Mutating a nanobody against a bacterial DUF3303 protein

A methionine projecting from a helix lay at the heart of this site, a greasy, flexible side chain shared by two of the nanobody's loops. The target was a bacterial DUF3303 domain-containing protein. All structures and outcomes here were computed, and none was confirmed by experiment.

Target sequence: MASYLMIWDINDAFVPVDPKERGEAYNMLLAMVKNDMEKGLTRAWGTFIGERTGYCLVEGTELEIMNLVQQYTPYVNFETHACASVEQAQEMVNALIGS

Starting nanobody: QVQLQESGGGLVQAGGSLRLSCAVSGSNIKVLRADWYRQAPGKQRELVASLMLGDYTNYADSVKGRFTITRDNAKNTVYLQMNSLKPEDTAVYYCHAVVLDYDAGYTADFYWGQGTQVTVSS

A model of the two together, with the target as the first chain:
């Protein structure tokens, strides 16, 4: 189990031009986000104010991250960044010093 | 209030077919996403198929080419056509859908059905 910082953006090619249809699509996506948070998979989520981009912090296995990304296809694109903790960074530093 | 009711389960021989239905009740609603999950005894519930706005679908590898998810918007009903059934498809099948109720505000939520048993005999 690891932490991933994910940067998401809305895939404009699949966003409806009609405002009502677009609101329905966004409602669907927000329900999915809330469900992922209730499951404990998504630990934090936010949109960048005034943008069609945002972030989420997800804790899971590589397969769980891949499956999450697939569930949002094709509406949302993700950049994924596997994150190390301060403790893991300290382990690397300790190994460096002791080498 | 919004309720989901599955039907169409039953006993079928291997190689046979079944069509499951998930009827979504409500007077002024729209189904934005529908998933079928299944759970065999002693196993975790697993996603089988999903259908989103724009008719985008996704299937578990174990059912690709055999199962098809569709919907009828006029009836607010989602279907799972299951062909070439195998004993390992035996499970309780659950509908899980995102439903927008225009008469109860504009926030969409996930709802679960009660499940329908599918048993595939060898």
């Amino acid at each position: 189990m690891a932490s991933y910082l994910m940067i998401w953006d809305i895939n404009d090619a699949f966003v409806p031009v009609d405002p009502k249809e677009r609101g329905e699509a966004y409602n669907m996506l927000l329900a999915m986000v809330k469900n992922d948070m209730e499951k404990g998979l998504t630990r934090a989520w936010g949109t960048f104010i005034g943008e069609r981009t945002g972030y989420c912090l997800v804790e899971g296995t590589e397969l769980e991250i891949m499956n999450l990304v697939q569930q949002y296809t094709p509406y949302v694109n993700f950049e994924t960044h596997a994150c190390a903790s301060v403790e893991q960074a300290q382990e690397m530093v300790n190994a460096l010093i002791g080498s | 209030q919004v309720q989901l009711q599955e039907s169409g389960g039953g006993l079928v021989q291997a190689g046979g077919s079944l069509r499951l239905s998930c009827a979504v009740s409500g007077s002024n609603i729209k189904v934005l996403r529908a998933d079928w999950y299944r759970q065999a005894p002693g196993k975790q519930r697993e996603l089988v198929a999903s259908l989103m706005l724009g008719d985008y679908t996704n299937y578990a590898d174990s059912v690709k080419g055999r199962f098809t998810i569709t919907r009828d918007n006029a009836k607010n009903t989602v279907y799972l056509q299951m062909n070439s059934l195998k004993p390992e498809d035996t499970a309780v099948y659950y509908c899980h859908a995102v439903v927008l109720d225009y008469d109860a505000g504009y926030t969409a939520d996930f709802y679960w059905g009660q499940g329908t048993q599918v048993t595939v005999s060898s």

Numbering runs sequentially along each chain and follows no antibody scheme. The methionine was target Met28, flanked by Glu24, Asn27, Ala31 and Met32, with a loop patch of Phe14, Pro74 and Tyr75 nearby. CDR1 and CDR2 converged on Met28, CDR2 also covered the patch, and CDR3 lay along the helix. Each mutant was made from, and compared with, the best design so far, called the template.

The first mutation, L32F, enlarged a CDR1 leucine that rested against target Glu24, Asn27 and Met28. Predicted affinity was far lower, and the nanobody could no longer be placed reliably. A rigid ring was probably too much for the space the leucine had filled.

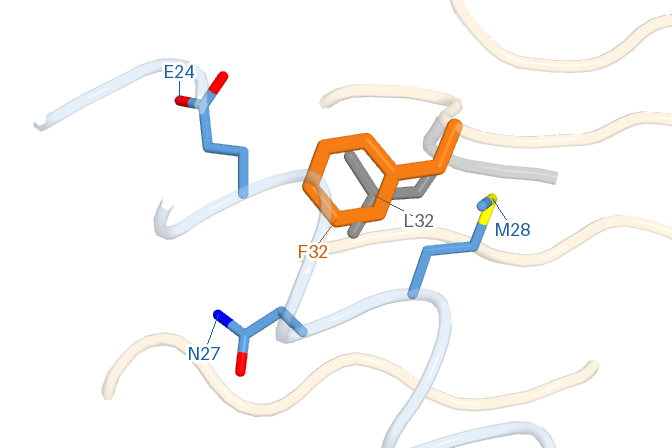
L32F beside target Glu24, Asn27 and Met28, with the old side chain gray, the new one orange and target residues blue. Dashes in these pictures mark polar contacts in a single prediction; the text follows the consensus of the predictions, so the two can differ.

Y106F took the hydroxyl from a CDR3 tyrosine whose backbone was hydrogen bonded to target Asn27. Computed binding hardly moved, and the template stayed. The bond survived, as one would expect of a main-chain contact.

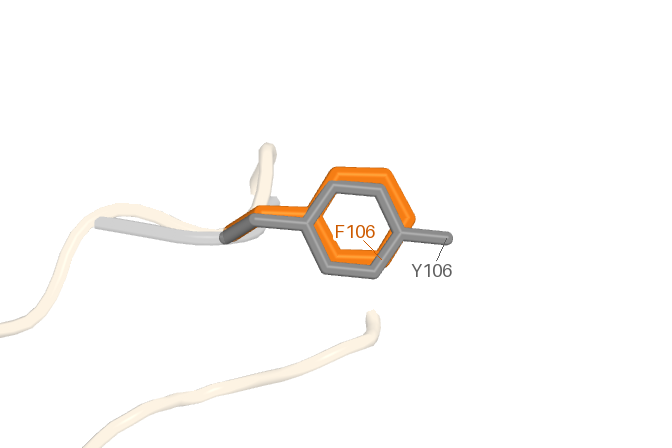
Y106F, with no target residue near enough to draw.

Y106N exchanged the same tyrosine, with its backbone bond to target Asn27, for a small amide. This mutant was predicted to bind about as well as the template and was not kept. The bond again persisted, suggesting that the ring itself contributed little.

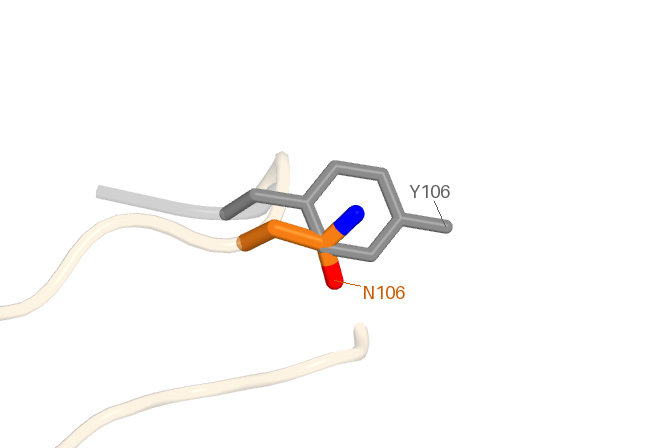
Y106N, with no target residue in range.

D55S, Y102K and Y106G came together. Binder Asp55 had no lasting contact, Tyr102 lay against target Lys20 and hydrogen bonded to Glu24, and Tyr106 made its backbone bond. Computed binding went down. Ser55 stayed free, Gly106 kept the bond, and binder Ala108 gained a backbone bond to target Lys34. Lys102, however, gave up the tyrosine's contacts and put a positive charge near target Lys20, a plausible culprit that was never tested alone.

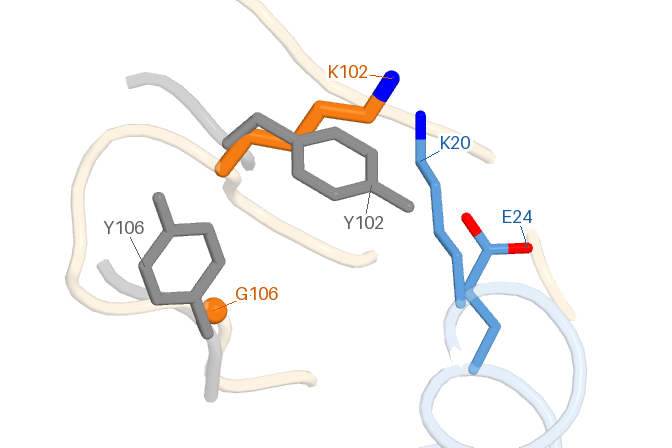
Y102K and Y106G with target Lys20 and Glu24.

L32S put a small polar residue in place of the leucine that touched target Glu24, Asn27 and Met28. The result was a much poorer predicted binder. Serine reached only Met28, and binder Lys30 and Leu53 lost their packing against Glu24. New contacts from binder Val98 and Leu100 apparently could not replace the leucine's cover of the helix.

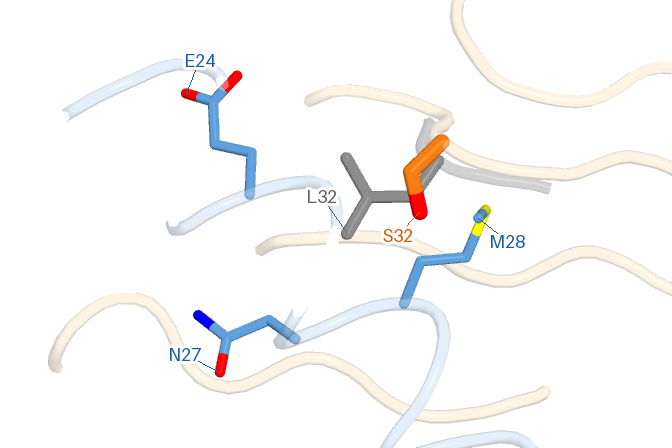
L32S with target Glu24, Asn27 and Met28.

A104S added a hydroxyl to a CDR3 alanine that had no regular partner on the target. Predicted affinity was essentially unchanged, and so the template stood. The serine found no partner either.

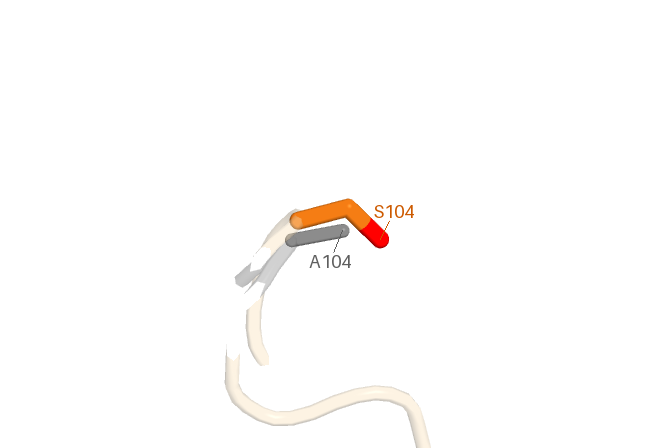
A104S, with no target residue close enough to show.

M52G deleted a CDR2 side chain that lay against target Met28, Met32 and Tyr75. It was predicted to boost binding, and this mutant became the template. Glycine only grazed Met28 and Tyr75, and binder Leu53 lost its contact with Glu24, so the contacts did not explain the gain. The methionine may have crowded the interface, or glycine may have let the backbone settle more comfortably.

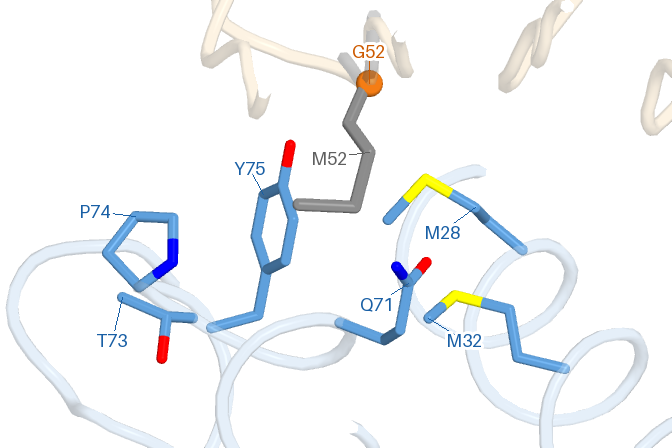
M52G among target Met28, Met32, Gln71 and Tyr75.

V98L lengthened a CDR3 valine that sat on target Ala31. Computed binding went down sharply. The leucine touched Met28 as well as Ala31, but binder Leu32 lost contact with target Asn27. The extra bulk probably disturbed a neighbor that already fitted well.

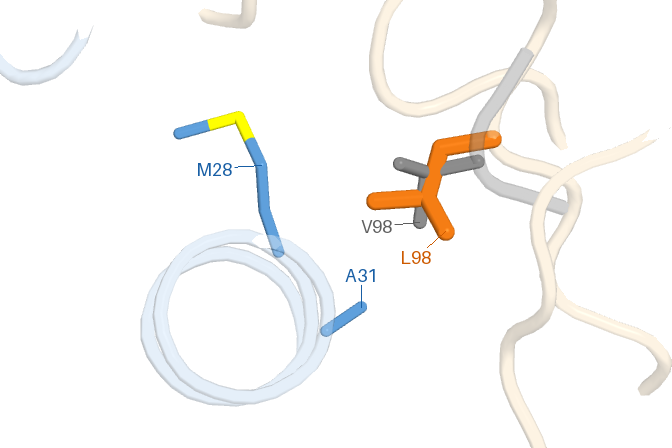
V98L with target Met28 and Ala31.

T107S removed a methyl group from a CDR3 threonine that just brushed target Asn27 and Lys34. It made no appreciable difference to predicted affinity and was left behind. Serine still skimmed Asn27, consistent with a peripheral position.

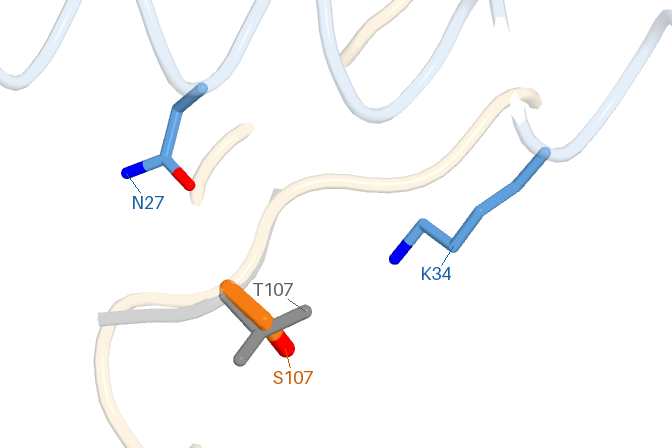
T107S near target Asn27 and Lys34.

L32V, Y56R and Y102R changed a residue in each CDR. Binder Leu32 had covered target Glu24, Asn27 and Met28, Tyr56 had rested on Phe14, Pro74 and Tyr75, and Tyr102 had met Lys20 and Glu24. The mutant was predicted to bind far worse, with no dependable pose. Shrinking the leucine while turning two aromatic residues into cations likely removed too much packing, though the blame could not be divided.

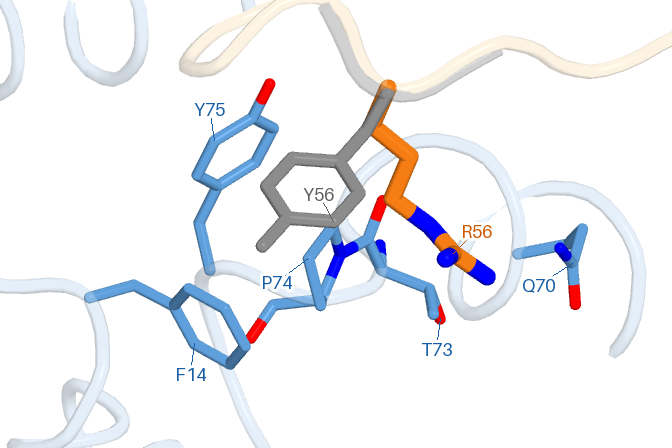
Y56R laid onto the template's pose, with target Phe14, Pro74 and Tyr75.

Next came S50D, L53Y and F110Y. Binder Ser50 had no consistent contact, Leu53 touched target Ala25 and Met28 and bonded through its backbone to Tyr75, and Phe110 lay on Ala31, Met32 and Asn35. Predicted affinity was higher, and all three mutations joined M52G in the template.

Tyr53 kept the leucine's contacts and extended to target Glu21 and Glu24, hydrogen bonding to Glu24 and to the backbone of Glu21. Tyr110 sat as the phenylalanine had, and Asp50 remained unengaged. Elsewhere, framework Tyr37 gained a hydrogen bond to target Gln71, and binder Asp109 a salt bridge to Lys34. A ring tipped with a hydroxyl suits a surface running from nonpolar to acidic, so Tyr53 offered a tempting explanation, but no mutant isolated it.

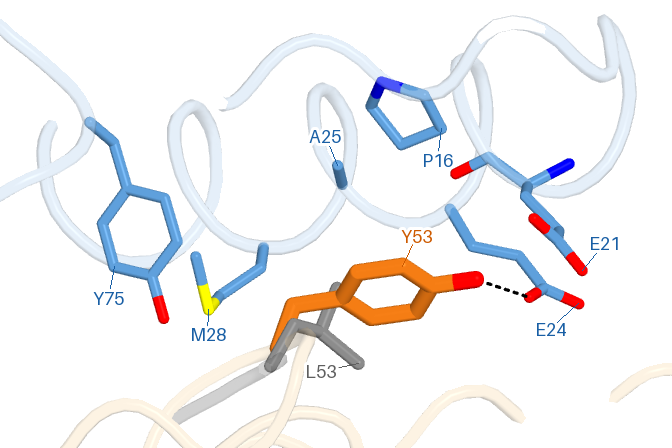
L53Y with target Glu21, Glu24, Ala25, Met28 and Tyr75.

L32D, Y53F and D109E put an acid where leucine had met target Glu24, Asn27 and Met28, took the hydroxyl from the tyrosine bonded to Glu21 and Glu24, and lengthened the aspartate paired with Lys34. Together they were predicted to diminish binding greatly. The nanobody shifted: Asp32 held only Met28, Phe53 moved toward target Leu29, Met32 and Tyr72, and Glu109 made no salt bridge. Repulsion between Asp32 and target Glu24 may have compounded the lost polar bonds.

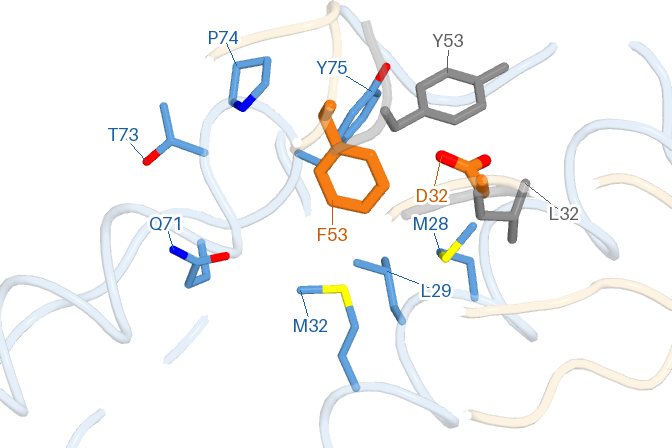
Y53F and L32D, with the template laid onto the mutant's pose, near target Met28, Leu29, Met32 and Tyr75.

Y56F, Y106L and A108L altered the tyrosine on the target's loop patch and both CDR3 residues whose backbones bonded to target Asn27, against which Ala108 also nestled. Computed binding fell steeply, and no trustworthy pose emerged. Since position 106 had tolerated other side chains, the lost hydroxyl at 56 or the added bulk at 108 seemed likelier causes.

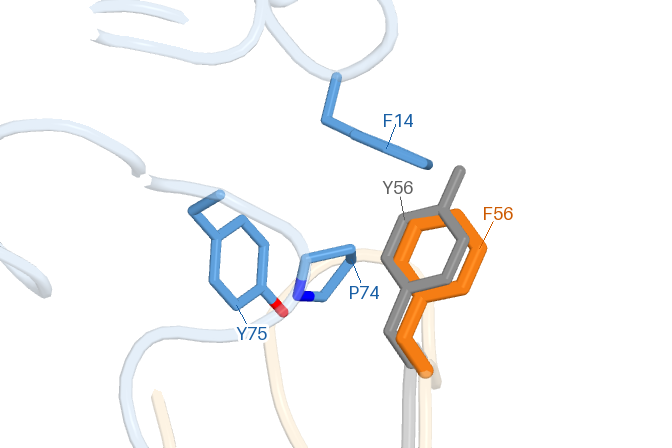
Y56F laid onto the template's pose, beside target Phe14, Pro74 and Tyr75.

Y56K, on its own, replaced the ring lying across target Phe14, Pro74 and Tyr75. Predicted affinity was much lower. Lysine made only glancing contact with Phe14 and Tyr75, and binder Arg33 and Tyr37 lost their hydrogen bonds to target Gln71. A patch built of rings presumably needed a broad, flat partner, which a thin charged chain could not supply.

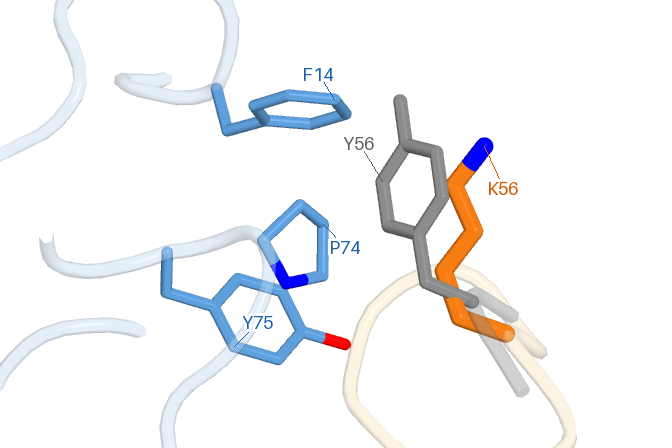
Y56K facing target Phe14, Pro74 and Tyr75.

Y53W, Y102F and A108V followed. Binder Tyr53 had fitted along the target helix from Glu21 to Met28, Tyr102 had hydrogen bonded to Glu24, and Ala108 had sat against Asn27. This was a far poorer predicted binder, with a placement too uncertain to read. Both hydroxyls directed at Glu24 were gone and two side chains had grown, any of which might have mattered.

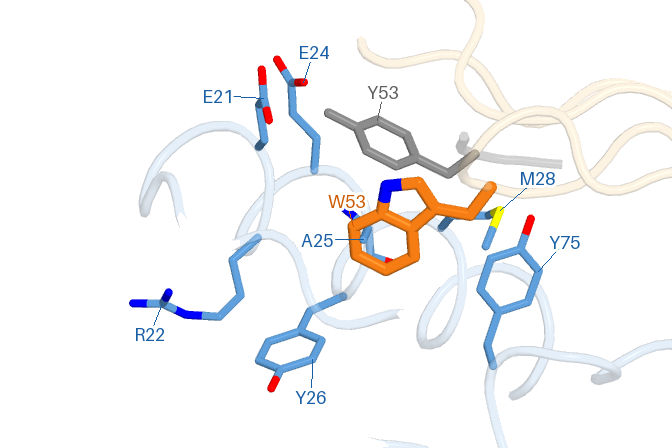
Y53W laid onto the template's pose, with target Glu21, Glu24, Ala25 and Met28.

R33P replaced a CDR1 arginine that stretched over target Met28 and Met32 and hydrogen bonded to the backbone of Gln71. Computed binding dropped a long way. Proline touched only Met32, the nanobody moved, and binder Lys30 and Leu32 both let go of target Glu24. Proline lacks arginine's reach and its hydrogen bond donors, and it may also have distorted the loop.

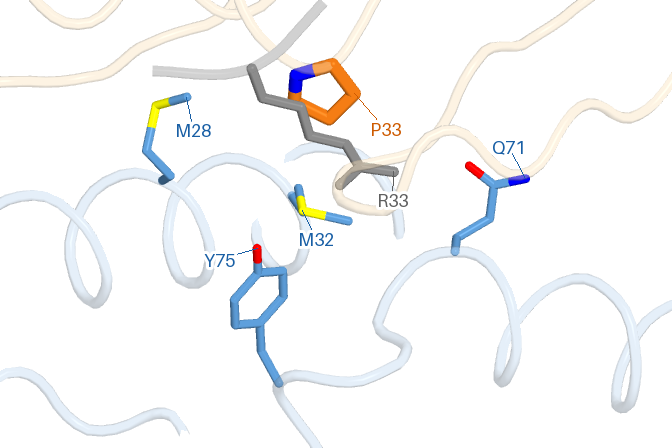
R33P with target Met28, Met32, Gln71 and Tyr75.

G52K, L100Q and Y110N introduced three polar side chains. Binder Gly52 had scarcely reached target Met28 and Tyr75, Leu100 had lightly touched Glu24 and Asn27, and Tyr110 had covered Ala31, Met32 and Asn35. The mutant was predicted to bind worse. Yet each new residue made a hydrogen bond: Lys52 to the backbone of target Thr73, Gln100 to Asn27, and Asn110 to the backbone of Ala31. These perhaps failed to repay the loss of the ring on Met32 and of binder Tyr37's bond to Gln71.

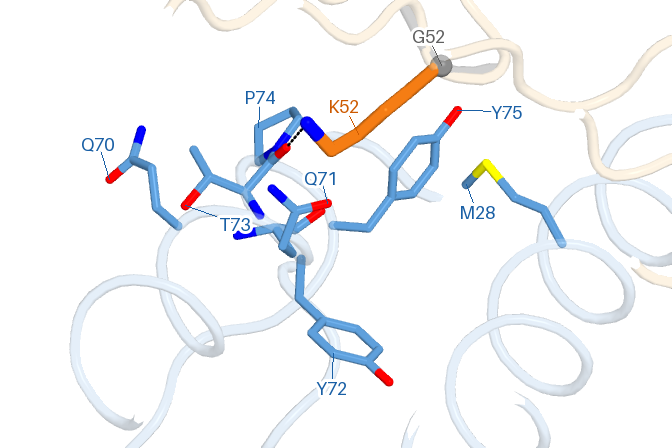
G52K near target Met28, Gln71, Thr73 and Tyr75.

L32Y, Y53L and Y110F put a ring in place of the leucine on target Glu24, Asn27 and Met28, and restored the starting residues where tyrosines had reached Glu21 and Glu24 and covered Ala31, Met32 and Asn35. Predicted affinity was far lower, and the pose was unresolved. Crowding at position 32 would fit the L32F result, although the reversions could have contributed.

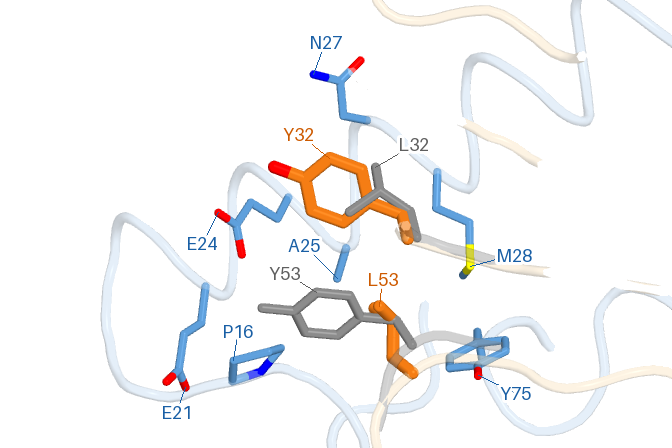
Y53L and L32Y laid onto the template's pose, with target Glu21, Glu24, Asn27 and Met28.

R33E, Y56F and Y110V reversed the charge of the arginine spanning target Met28, Met32 and Gln71, removed the hydroxyl over the loop patch, and shrank the residue on Ala31, Met32 and Asn35. The combination was predicted to diminish binding severely and gave no credible pose. Glutamate cannot donate arginine's hydrogen bond and valine covers less than a ring, so several losses may have added up.

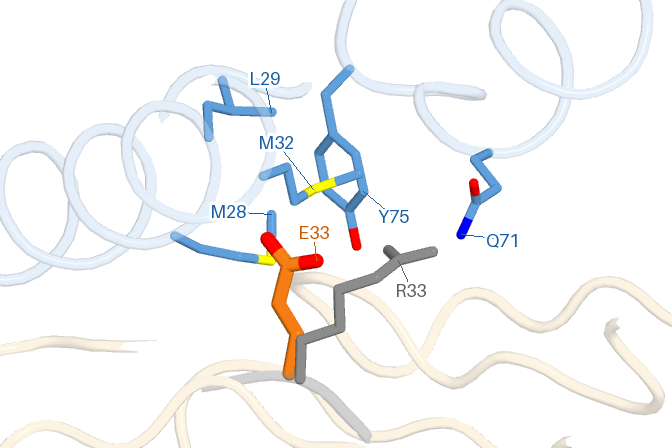
R33E laid onto the template's pose, with target Met28, Met32 and Gln71.

The best design overall carried S50D, M52G, L53Y and F110Y. It was a better predicted binder than the starting nanobody, and its interface was modelled with confidence.

Final nanobody: QVQLQESGGGLVQAGGSLRLSCAVSGSNIKVLRADWYRQAPGKQRELVADLGYGDYTNYADSVKGRFTITRDNAKNTVYLQMNSLKPEDTAVYYCHAVVLDYDAGYTADYYWGQGTQVTVSS

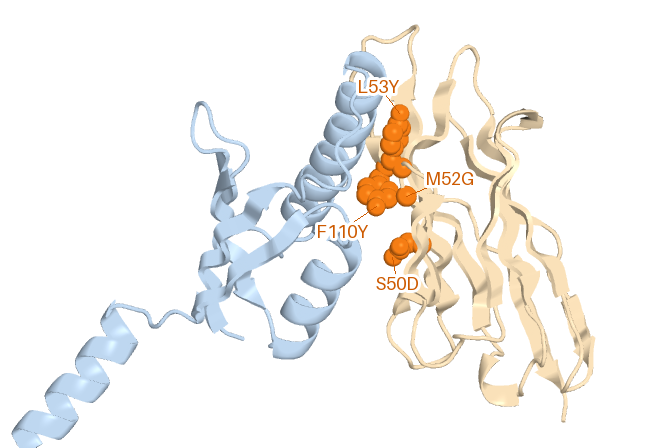
The whole final complex, with the target pale blue, the nanobody pale orange and the side chains that differ from the start as orange spheres.

The predictions favored a binder that fitted closely around target Met28 without crowding it. Binder position 32 needed a medium aliphatic side chain, leucine doing far better than phenylalanine or serine, and position 98 preferred valine to leucine. Arg33 supplied a long chain over the two target methionines and a bond to Gln71, while Tyr56 gave the Phe14, Pro74 and Tyr75 patch an aromatic face. Glycine was preferred to methionine at 52. Tyrosines at 53, reaching target Glu21 and Glu24, and at 110, covering Ala31 and Met32, were favored as a set with Asp50.

Around that core, the favored model paired binder Lys30 and Tyr102 with target Glu24, and Asp109 with Lys34, while the side chains at 104, 106 and 107 mattered little in the single mutants tried. The predictions argued against extra bulk at 32 or 98, serine at 32, proline at 33 and lysine at 56, and more tentatively against placing like charges beside target Lys20 or Glu24, or trading aromatic packing for extra hydrogen bonds.